# Design review: a minibinder against HypA

The target is the hydrogenase maturation factor HypA from Fastidiosibacteraceae.

Target sequence: MHEFSLCQSVITIVLDKAKSMGYEAQAVRQIELGVGQLAGVDIESMRFWFPVAAKDTPLVQSILNIAIKPAWAHCLTCTHDYQLSRFYDACPKCQSHDKEILTGQDMLVEKIEFVTSE

Starting binder: SYKELFEKVLKFYKRNPDKLDDVLGVVIHFGDELLVELVREVFKNSDDEEVLTVLVEEVDEEQAKKVLKILKEVRPSAAERFEELLKEKRAQ

Predicted structure:
Amino acid sequence: MHEFSLCQSVITIVLDKAKSMGYEAQAVRQIELGVGQLAGVDIESMRFWFPVAAKDTPLVQSILNIAIKPAWAHCLTCTHDYQLSRFYDACPKCQSHDKEILTGQDMLVEKIEFVTSE
Amino acid sequence: SYKELFEKVLKFYKRNPDKLDDVLGVVIHFGDELLVELVREVFKNSDDEEVLTVLVEEVDEEQAKKVLKILKEVRPSAAERFEELLKEKRAQ
């Protein structure tokens, strides 16, 4: 996964959302990004590249905050729901690898905080 | 400035040599001058087959000419290898 391109995508999403909400783009102060445990994203790389990607944009002064979201699977053998950190983790109850991933594969802009000065 | 950006790119590459594709993507995004400076820095003291292979896949024809010119200046052995790899790709 190319974290610089992901940062560019986040910037585009935030700018579009700010516009649709009637805010000036420069009013964006903080961006809360939820990153799933299984999203295949290197968080340190995203933090490194975000200021580079934002430099020549209205978001140059904004702060990217990243929260890692746990991943959950449903065992298709014994129906146990379990948390996992890797795709290949087995069900802790029955040791089956036959599963459906329920959550934790996505990246989402969860919140945009705007400057509310005065 | 491109100097400050280049320093950040080099710092990232030195910390994350296995993320060369990401580094080249950033460099190419910001322009050919940054690409040339990265090639100069990487090849001044080494032949790196992996970097040459990724360069062949990522650069267009104008960028390839600029890369080749710098390679000939700083590392003639790498320049010869880069030309071989380009010819192999074009034959496919």

Nothing here is measured; every structure and outcome is a computational prediction.

## Mutant 1

The starting binder is the first template, and the edits are phenylalanine 12 to tryptophan and histidine 29 to phenylalanine. Phe12, on helix 1, rests against target Ser45, Phe48 and Trp49; His29, on helix 2, touches target Phe4 and hydrogen-bonds to Gln8. Predicted affinity falls. No reliable pose emerges, so neither edit can be singled out.

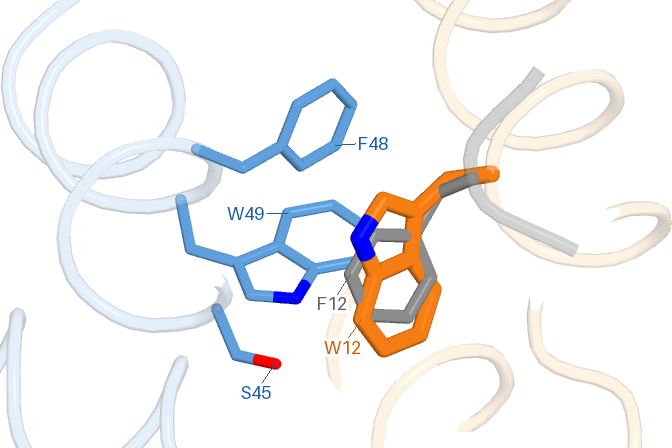
Phenylalanine 12 to tryptophan, with the old side chain gray, the new one orange, and target Ser45, Phe48 and Trp49 blue. Dashes in these pictures mark polar contacts in a single prediction; only those that persist from model to model count as bonds in the text.

## Mutant 2

Helix 2 takes aspartate 22 to leucine, removing a negative charge near target Glu3, and histidine 29 to methionine, beside target Phe4 and Gln8. Computed binding goes down. The binder's placement is uncertain, leaving the cause unresolved.

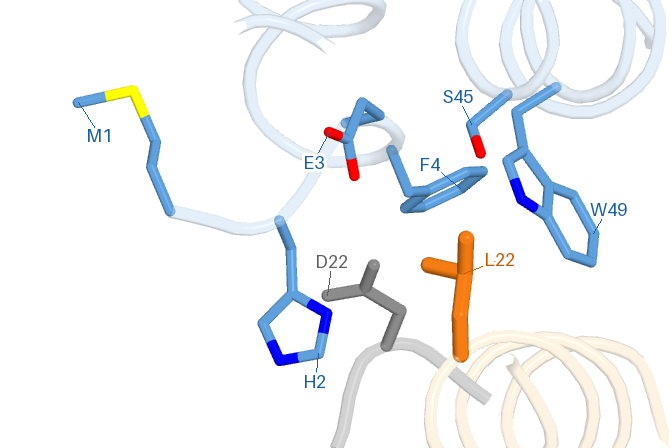
Aspartate 22 to leucine, near target Glu3, Phe4 and Trp49.

## Mutant 3

Aspartate 22 to serine is paired with glycine 25 to glutamate. Asp22 sits near target Glu3, while Gly25 has no consistent partner. Predicted affinity rises, and this mutant becomes the template. Ser22 grazes target His2 and Glu3, and Glu25 hydrogen-bonds to target His2 and Ser5. Relief of charge repulsion, the new bonds or both may be responsible.

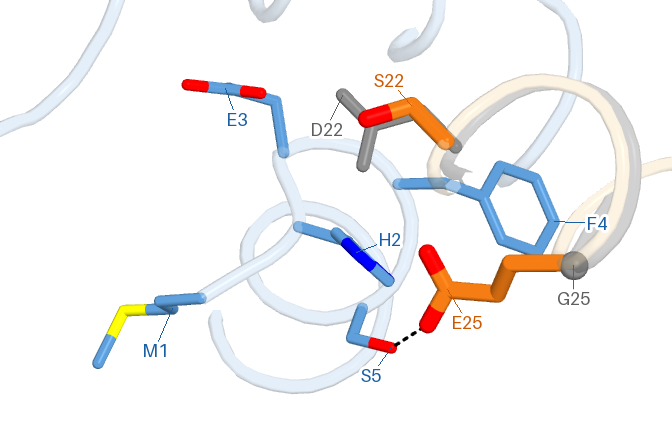
Aspartate 22 to serine and glycine 25 to glutamate, with target His2, Glu3 and Ser5.

## Mutant 4

Helix 1 receives leucine 5 to phenylalanine and phenylalanine 12 to tryptophan. Leu5 brushes target Val52, and Phe12 meets target Ser45, Phe48 and Trp49. The calculation strongly disfavors the pair and yields no dependable complex. Two enlargements on one helix face may be too much.

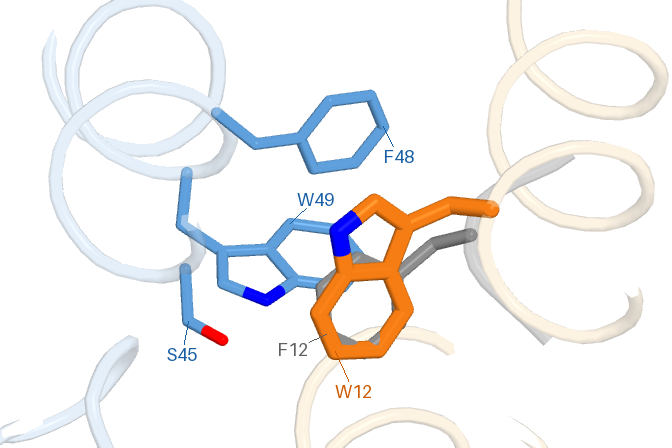
Phenylalanine 12 to tryptophan, against target Ser45, Phe48 and Trp49.

## Mutant 5

The edits are lysine 8 to arginine, where the lysine touches target Phe48, and valine 26 to leucine, where the valine meets target Phe4 and Trp49. Predicted affinity is far lower. There is no trustworthy pose, but leucine plausibly needs more room than those two rings allow.

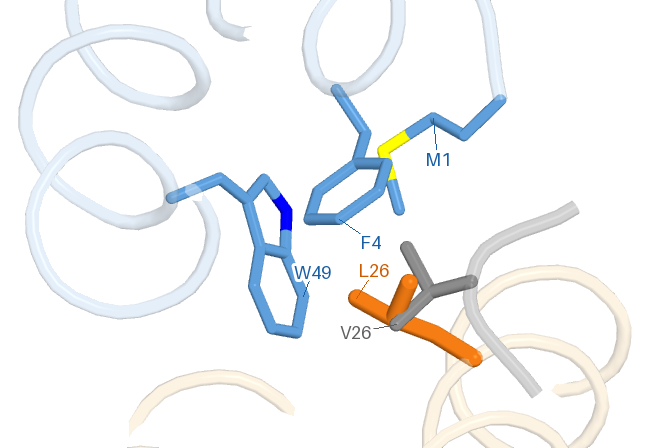
Valine 26 to leucine, beside target Phe4 and Trp49.

## Mutant 6

Valine 26 to alanine comes with histidine 29 to phenylalanine. Both old residues touch target Phe4, and the valine also touches target Trp49. Computed binding goes up sharply, and both edits enter the template.

Ala26 and Phe29 keep the same partners. Elsewhere, binder Tyr2 and Leu5 reach target Lys55 and Tyr2 hydrogen-bonds to target Asp56, while binder Phe12 and Lys19 let go of target Ser45. A smaller residue at 26 and a more hydrophobic ring at 29 may together let the binder settle differently.

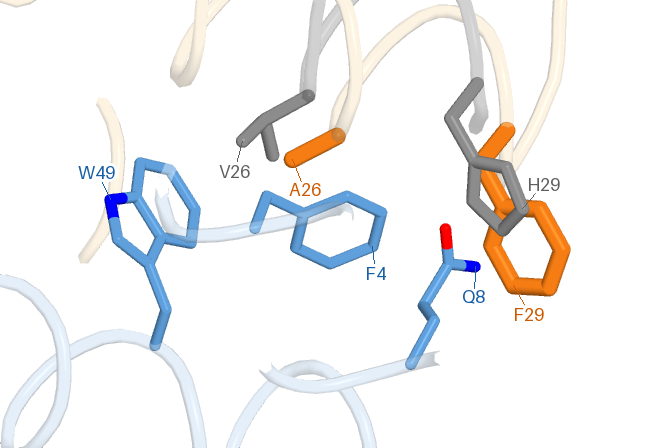
Valine 26 to alanine and histidine 29 to phenylalanine, with target Phe4, Gln8 and Trp49.

## Mutant 7

This mutant combines serine 22 to tyrosine with phenylalanine 29 to serine. Ser22 hydrogen-bonds to the target's Glu3 backbone and touches its Trp49; Phe29 lies against target Phe4. The result is far inferior by the score, with no reliable placement. Tyrosine may crowd a tight site, while serine probably gives up hydrophobic contact.

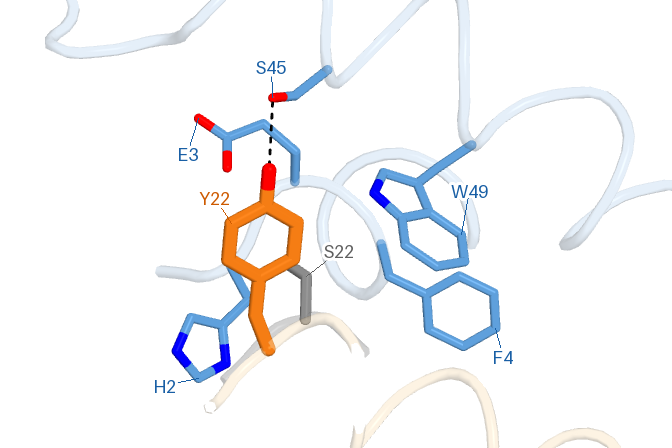
Serine 22 to tyrosine, near target Glu3, Phe4 and Trp49.

## Mutant 8

Tyrosine 2 to arginine accompanies phenylalanine 30 to histidine. Tyr2, ahead of helix 1, engages target Lys55 and Asp56; Phe30, on helix 2, touches target Phe4 and Val52. Predicted affinity is lower. Arg2 finds no lasting partner, while His30 hydrogen-bonds to the target's Val52 backbone and touches its Lys55. That bond apparently does not repay the lost aromatic contacts.

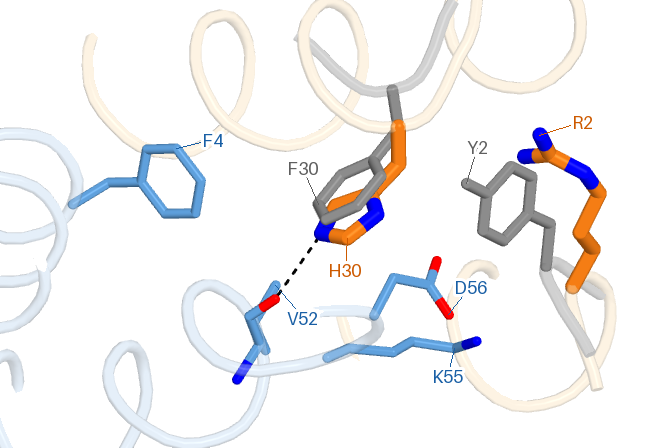
Tyrosine 2 to arginine and phenylalanine 30 to histidine, with target Phe4, Val52, Lys55 and Asp56.

## Mutant 9

The edits are phenylalanine 12 to aspartate, at the contact with target Phe48 and Trp49, and phenylalanine 29 to histidine, at target Phe4. Computed binding goes down steeply, and the pose becomes uncertain. A charge against aromatic rings is probably costly, and histidine may undo part of the earlier gain.

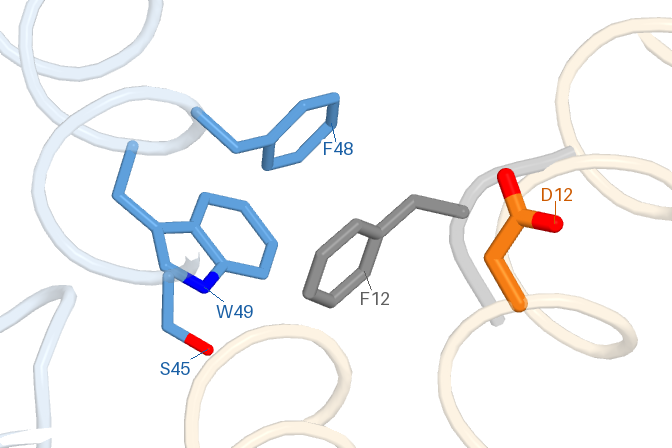
Phenylalanine 12 to aspartate, overlaid on the template's pose beside target Phe48 and Trp49.

## Mutant 10

Lysine 19 to tyrosine joins phenylalanine 30 to glutamate. Lys19, in the loop before helix 2, forms salt bridges with target Glu3 and Asp42; Phe30 touches target Phe4 and Val52. Predicted affinity falls a long way, without a credible complex. Losing the salt bridges and putting a carboxylate on a nonpolar patch could each contribute.

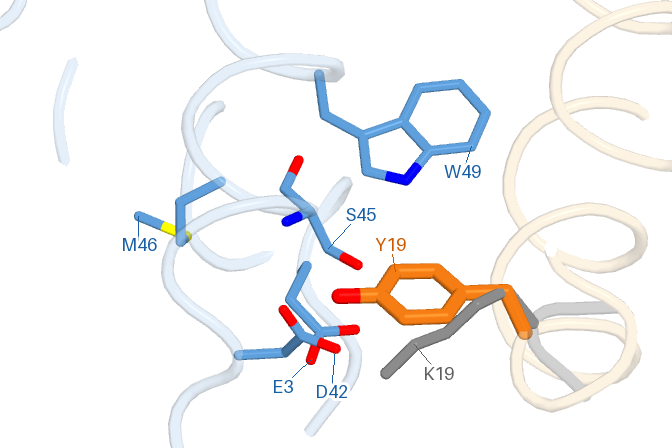
Lysine 19 to tyrosine, overlaid on the template's pose near target Glu3 and Asp42.

## Mutant 11

Helix 1 takes leucine 5 to methionine and valine 9 to phenylalanine. Leu5 touches target Val52 and Lys55, and Val9 touches target Trp49. The mutant is heavily disfavored by the calculation. Phe9 reaches target Trp49 and Val52, but Met5 disengages and binder Tyr2 loses target Lys55 and Asp56. The new ring may prop the start of the helix away.

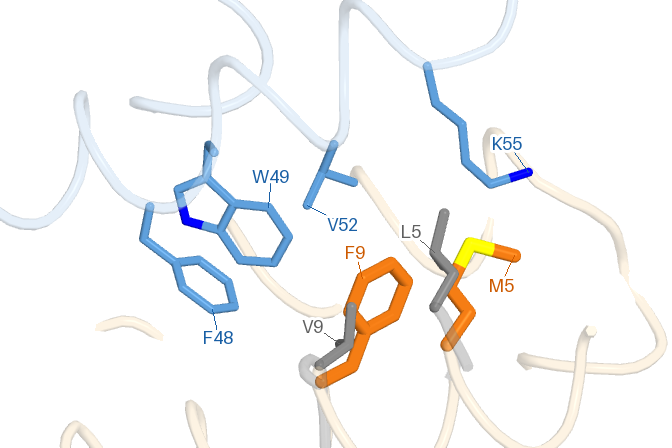
Leucine 5 to methionine and valine 9 to phenylalanine, with target Trp49, Val52 and Lys55.

## Mutant 12

Serine 22 to aspartate and alanine 26 to valine restore two starting residues. Ser22 bonds to the target's Glu3 backbone, and Ala26 meets target Phe4 and Trp49. Computed binding goes down. Asp22 hydrogen-bonds to target His2 but brings a like charge back beside Glu3. Binder Tyr2 and Leu5 lose the contacts gained in mutant 6, and those to target Ser45 return. Since binder Phe29 remains, it seems insufficient to hold that arrangement alone.

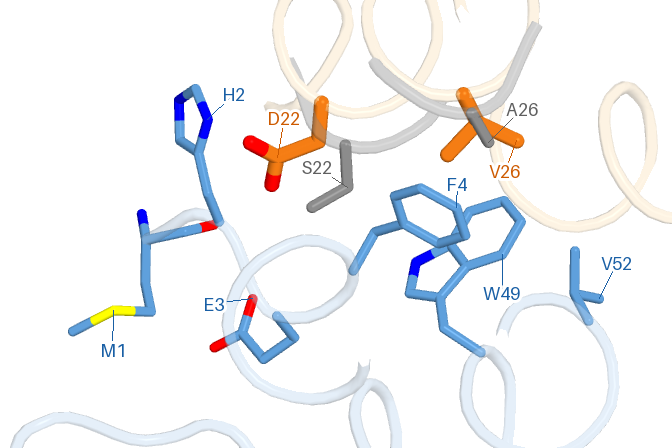
Serine 22 to aspartate and alanine 26 to valine, with target His2, Glu3, Phe4 and Trp49.

## Mutant 13

Serine 1 to glutamine is paired with lysine 19 to glutamine. Ser1 skims target Lys55, and Lys19 forms salt bridges with target Glu3 and Asp42. Predicted affinity is higher, making this the new template. Gln1 has no stable contact, whereas Gln19 hydrogen-bonds to target Glu3, Ser45 and Trp49. An amide that both donates and accepts hydrogen bonds may suit this site, though neither edit is tested alone.

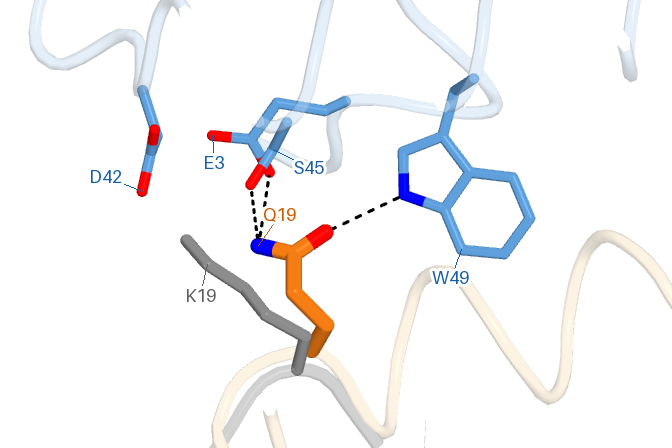
Lysine 19 to glutamine, among target Glu3, Asp42, Ser45 and Trp49.

## Mutant 14

The edits are valine 9 to isoleucine, against target Trp49, and threonine 53 to isoleucine, on helix 4 with no regular target contact. Computed binding is essentially unchanged, and the template stays. Ile9 still touches target Trp49 and Ile53 gains no partner, suggesting that position 9 tolerates one extra carbon.

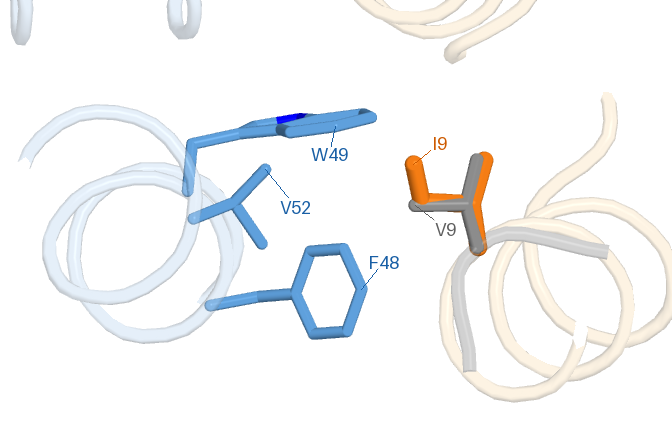
Valine 9 to isoleucine, near target Phe48, Trp49 and Val52.

## Mutant 15

Helix 2 receives glutamate 25 to leucine and phenylalanine 30 to tryptophan. Glu25 hydrogen-bonds to target His2 and Ser5; Phe30 nestles against target Phe4, Val52 and Lys55. This mutant is markedly inferior by the score and cannot be placed reliably. Leucine cannot make those side-chain bonds, and tryptophan may overfill its site.

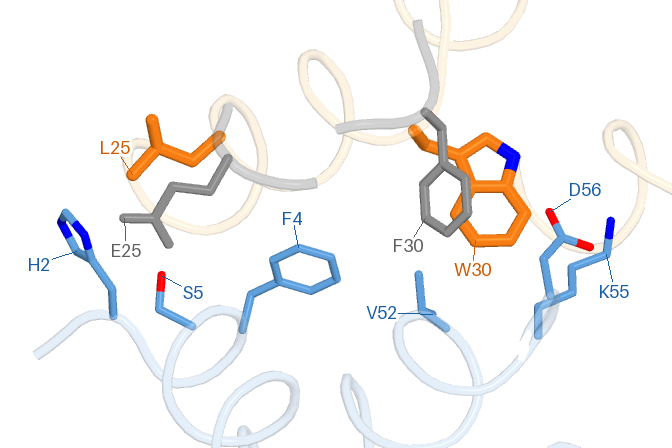
Glutamate 25 to leucine and phenylalanine 30 to tryptophan, with target His2, Phe4, Ser5 and Val52.

## Mutant 16

Phenylalanine 12 to asparagine comes with alanine 26 to isoleucine. Phe12 touches target Phe48 and Trp49, and Ala26 touches target Phe4 and Trp49. Predicted affinity falls sharply, leaving no convincing pose. Lost aromatic packing at 12 and crowding at 26 are both plausible causes.

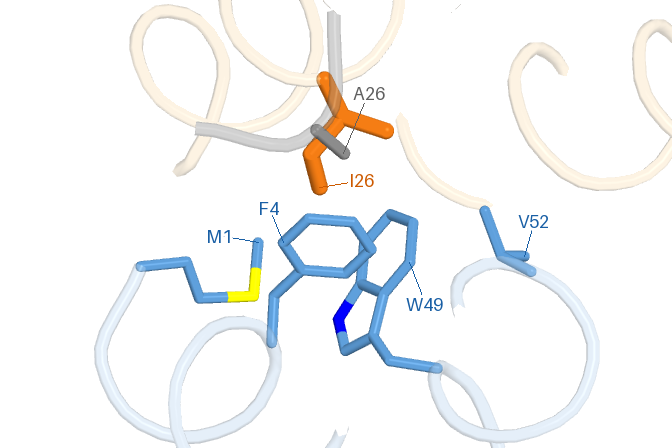
Alanine 26 to isoleucine, beside target Phe4 and Trp49.

## Mutant 17

Glutamine 19 to arginine accompanies valine 23 to glutamate. Gln19 bonds to target Glu3, Ser45 and Trp49, and Val23, on helix 2, leans on that same tryptophan. The calculation strongly disfavors the mutant, and its position is unresolved. Arginine may not fit the glutamine's network, and glutamate would put a charge into a hydrophobic contact.

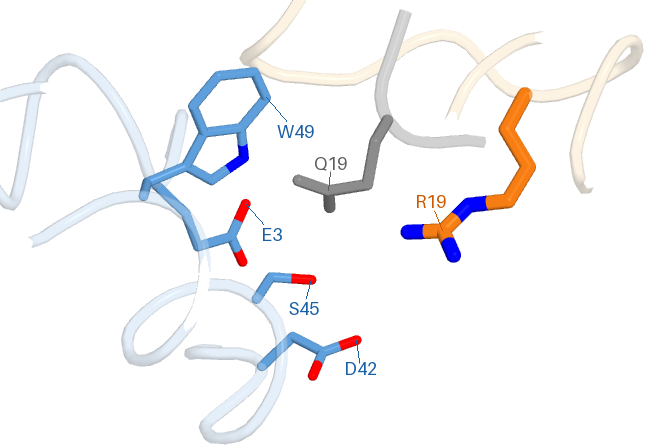
Glutamine 19 to arginine, overlaid on the template's pose near target Glu3, Ser45 and Trp49.

## Mutant 18

The edits are leucine 5 to isoleucine, at the contact with target Val52 and Lys55, and valine 9 to tryptophan, at target Trp49. Predicted affinity is much lower. Trp9 spreads over target Phe48, Trp49 and Val52, but Ile5 disengages and binder Tyr2 loses target Lys55 and Asp56. As in mutant 11, a ring at 9 seems to gain local contact at its neighbors' expense.

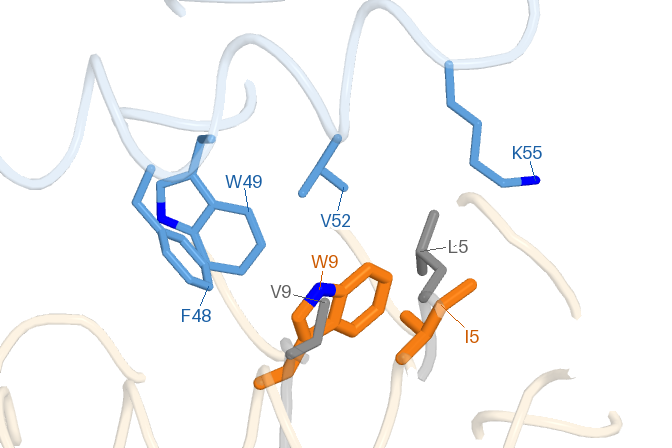
Leucine 5 to isoleucine and valine 9 to tryptophan, with target Phe48, Trp49, Val52 and Lys55.

## Mutant 19

Phenylalanine 12 to tryptophan joins glutamate 25 to glycine. Phe12 touches target Phe48 and Trp49, and Glu25 bonds to target His2 and Ser5. Predicted affinity holds about level, so the template is kept. Trp12 adds contacts with target Glu44 and Ser45, while Gly25 only grazes target Phe4. A gain may offset a loss, or both edits may matter little. Either way, tryptophan can fit at 12 in this background.

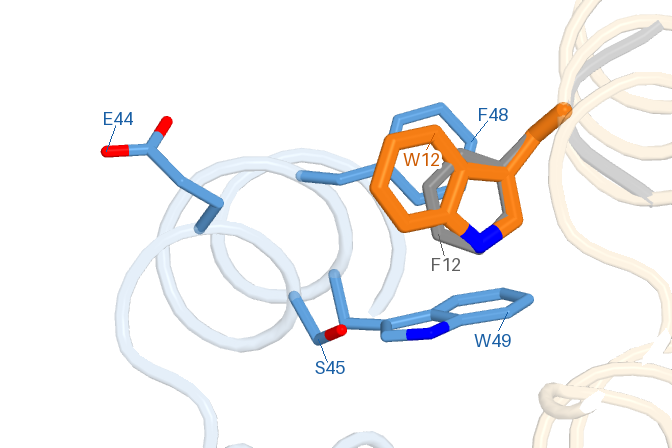
Phenylalanine 12 to tryptophan, against target Glu44, Ser45, Phe48 and Trp49.

## The resulting design

Mutant 13 is the best overall, with predicted affinity far above the start and a confidently modelled interface. It carries Gln1, Gln19, Ser22, Glu25, Ala26 and Phe29.

Final binder: QYKELFEKVLKFYKRNPDQLDSVLEAVIFFGDELLVELVREVFKNSDDEEVLTVLVEEVDEEQAKKVLKILKEVRPSAAERFEELLKEKRAQ

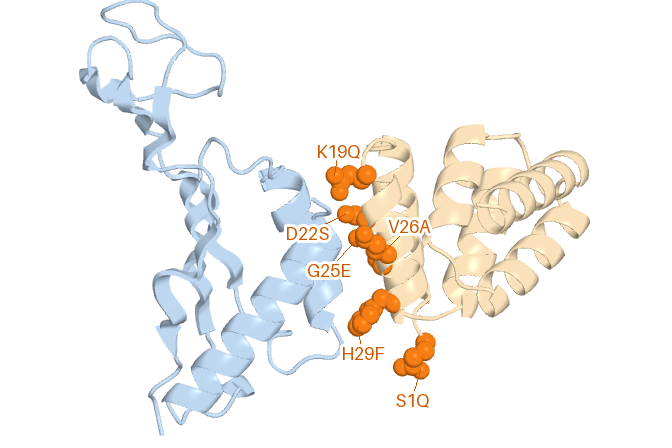
The final complex, with the target pale blue, the binder pale orange and side chains that differ from the start as orange spheres.

## What HypA wants from a binder

The predictions favor a closely fitted hydrophobic face over target Phe4, Phe48, Trp49 and Val52. On the binder, this means aromatic rings at 12, 29 and 30, modest aliphatic side chains at 5, 9 and 23, and alanine at 26.

Around that face they favor hydrogen bonds: binder Tyr2 to target Asp56, Gln19 to target Glu3, Ser45 and Trp49, and Ser22 to the target backbone at Glu3 and Phe4. Binder Glu25 bonds to target His2 and Ser5, but appears dispensable alongside tryptophan at 12.

Because the edits come in pairs, preferences at single positions remain inferences. With that caution, the predictions disfavor acidic residues at binder positions 12, 22, 23 and 30, polar replacements at 29, rings at 9, and added bulk at 26.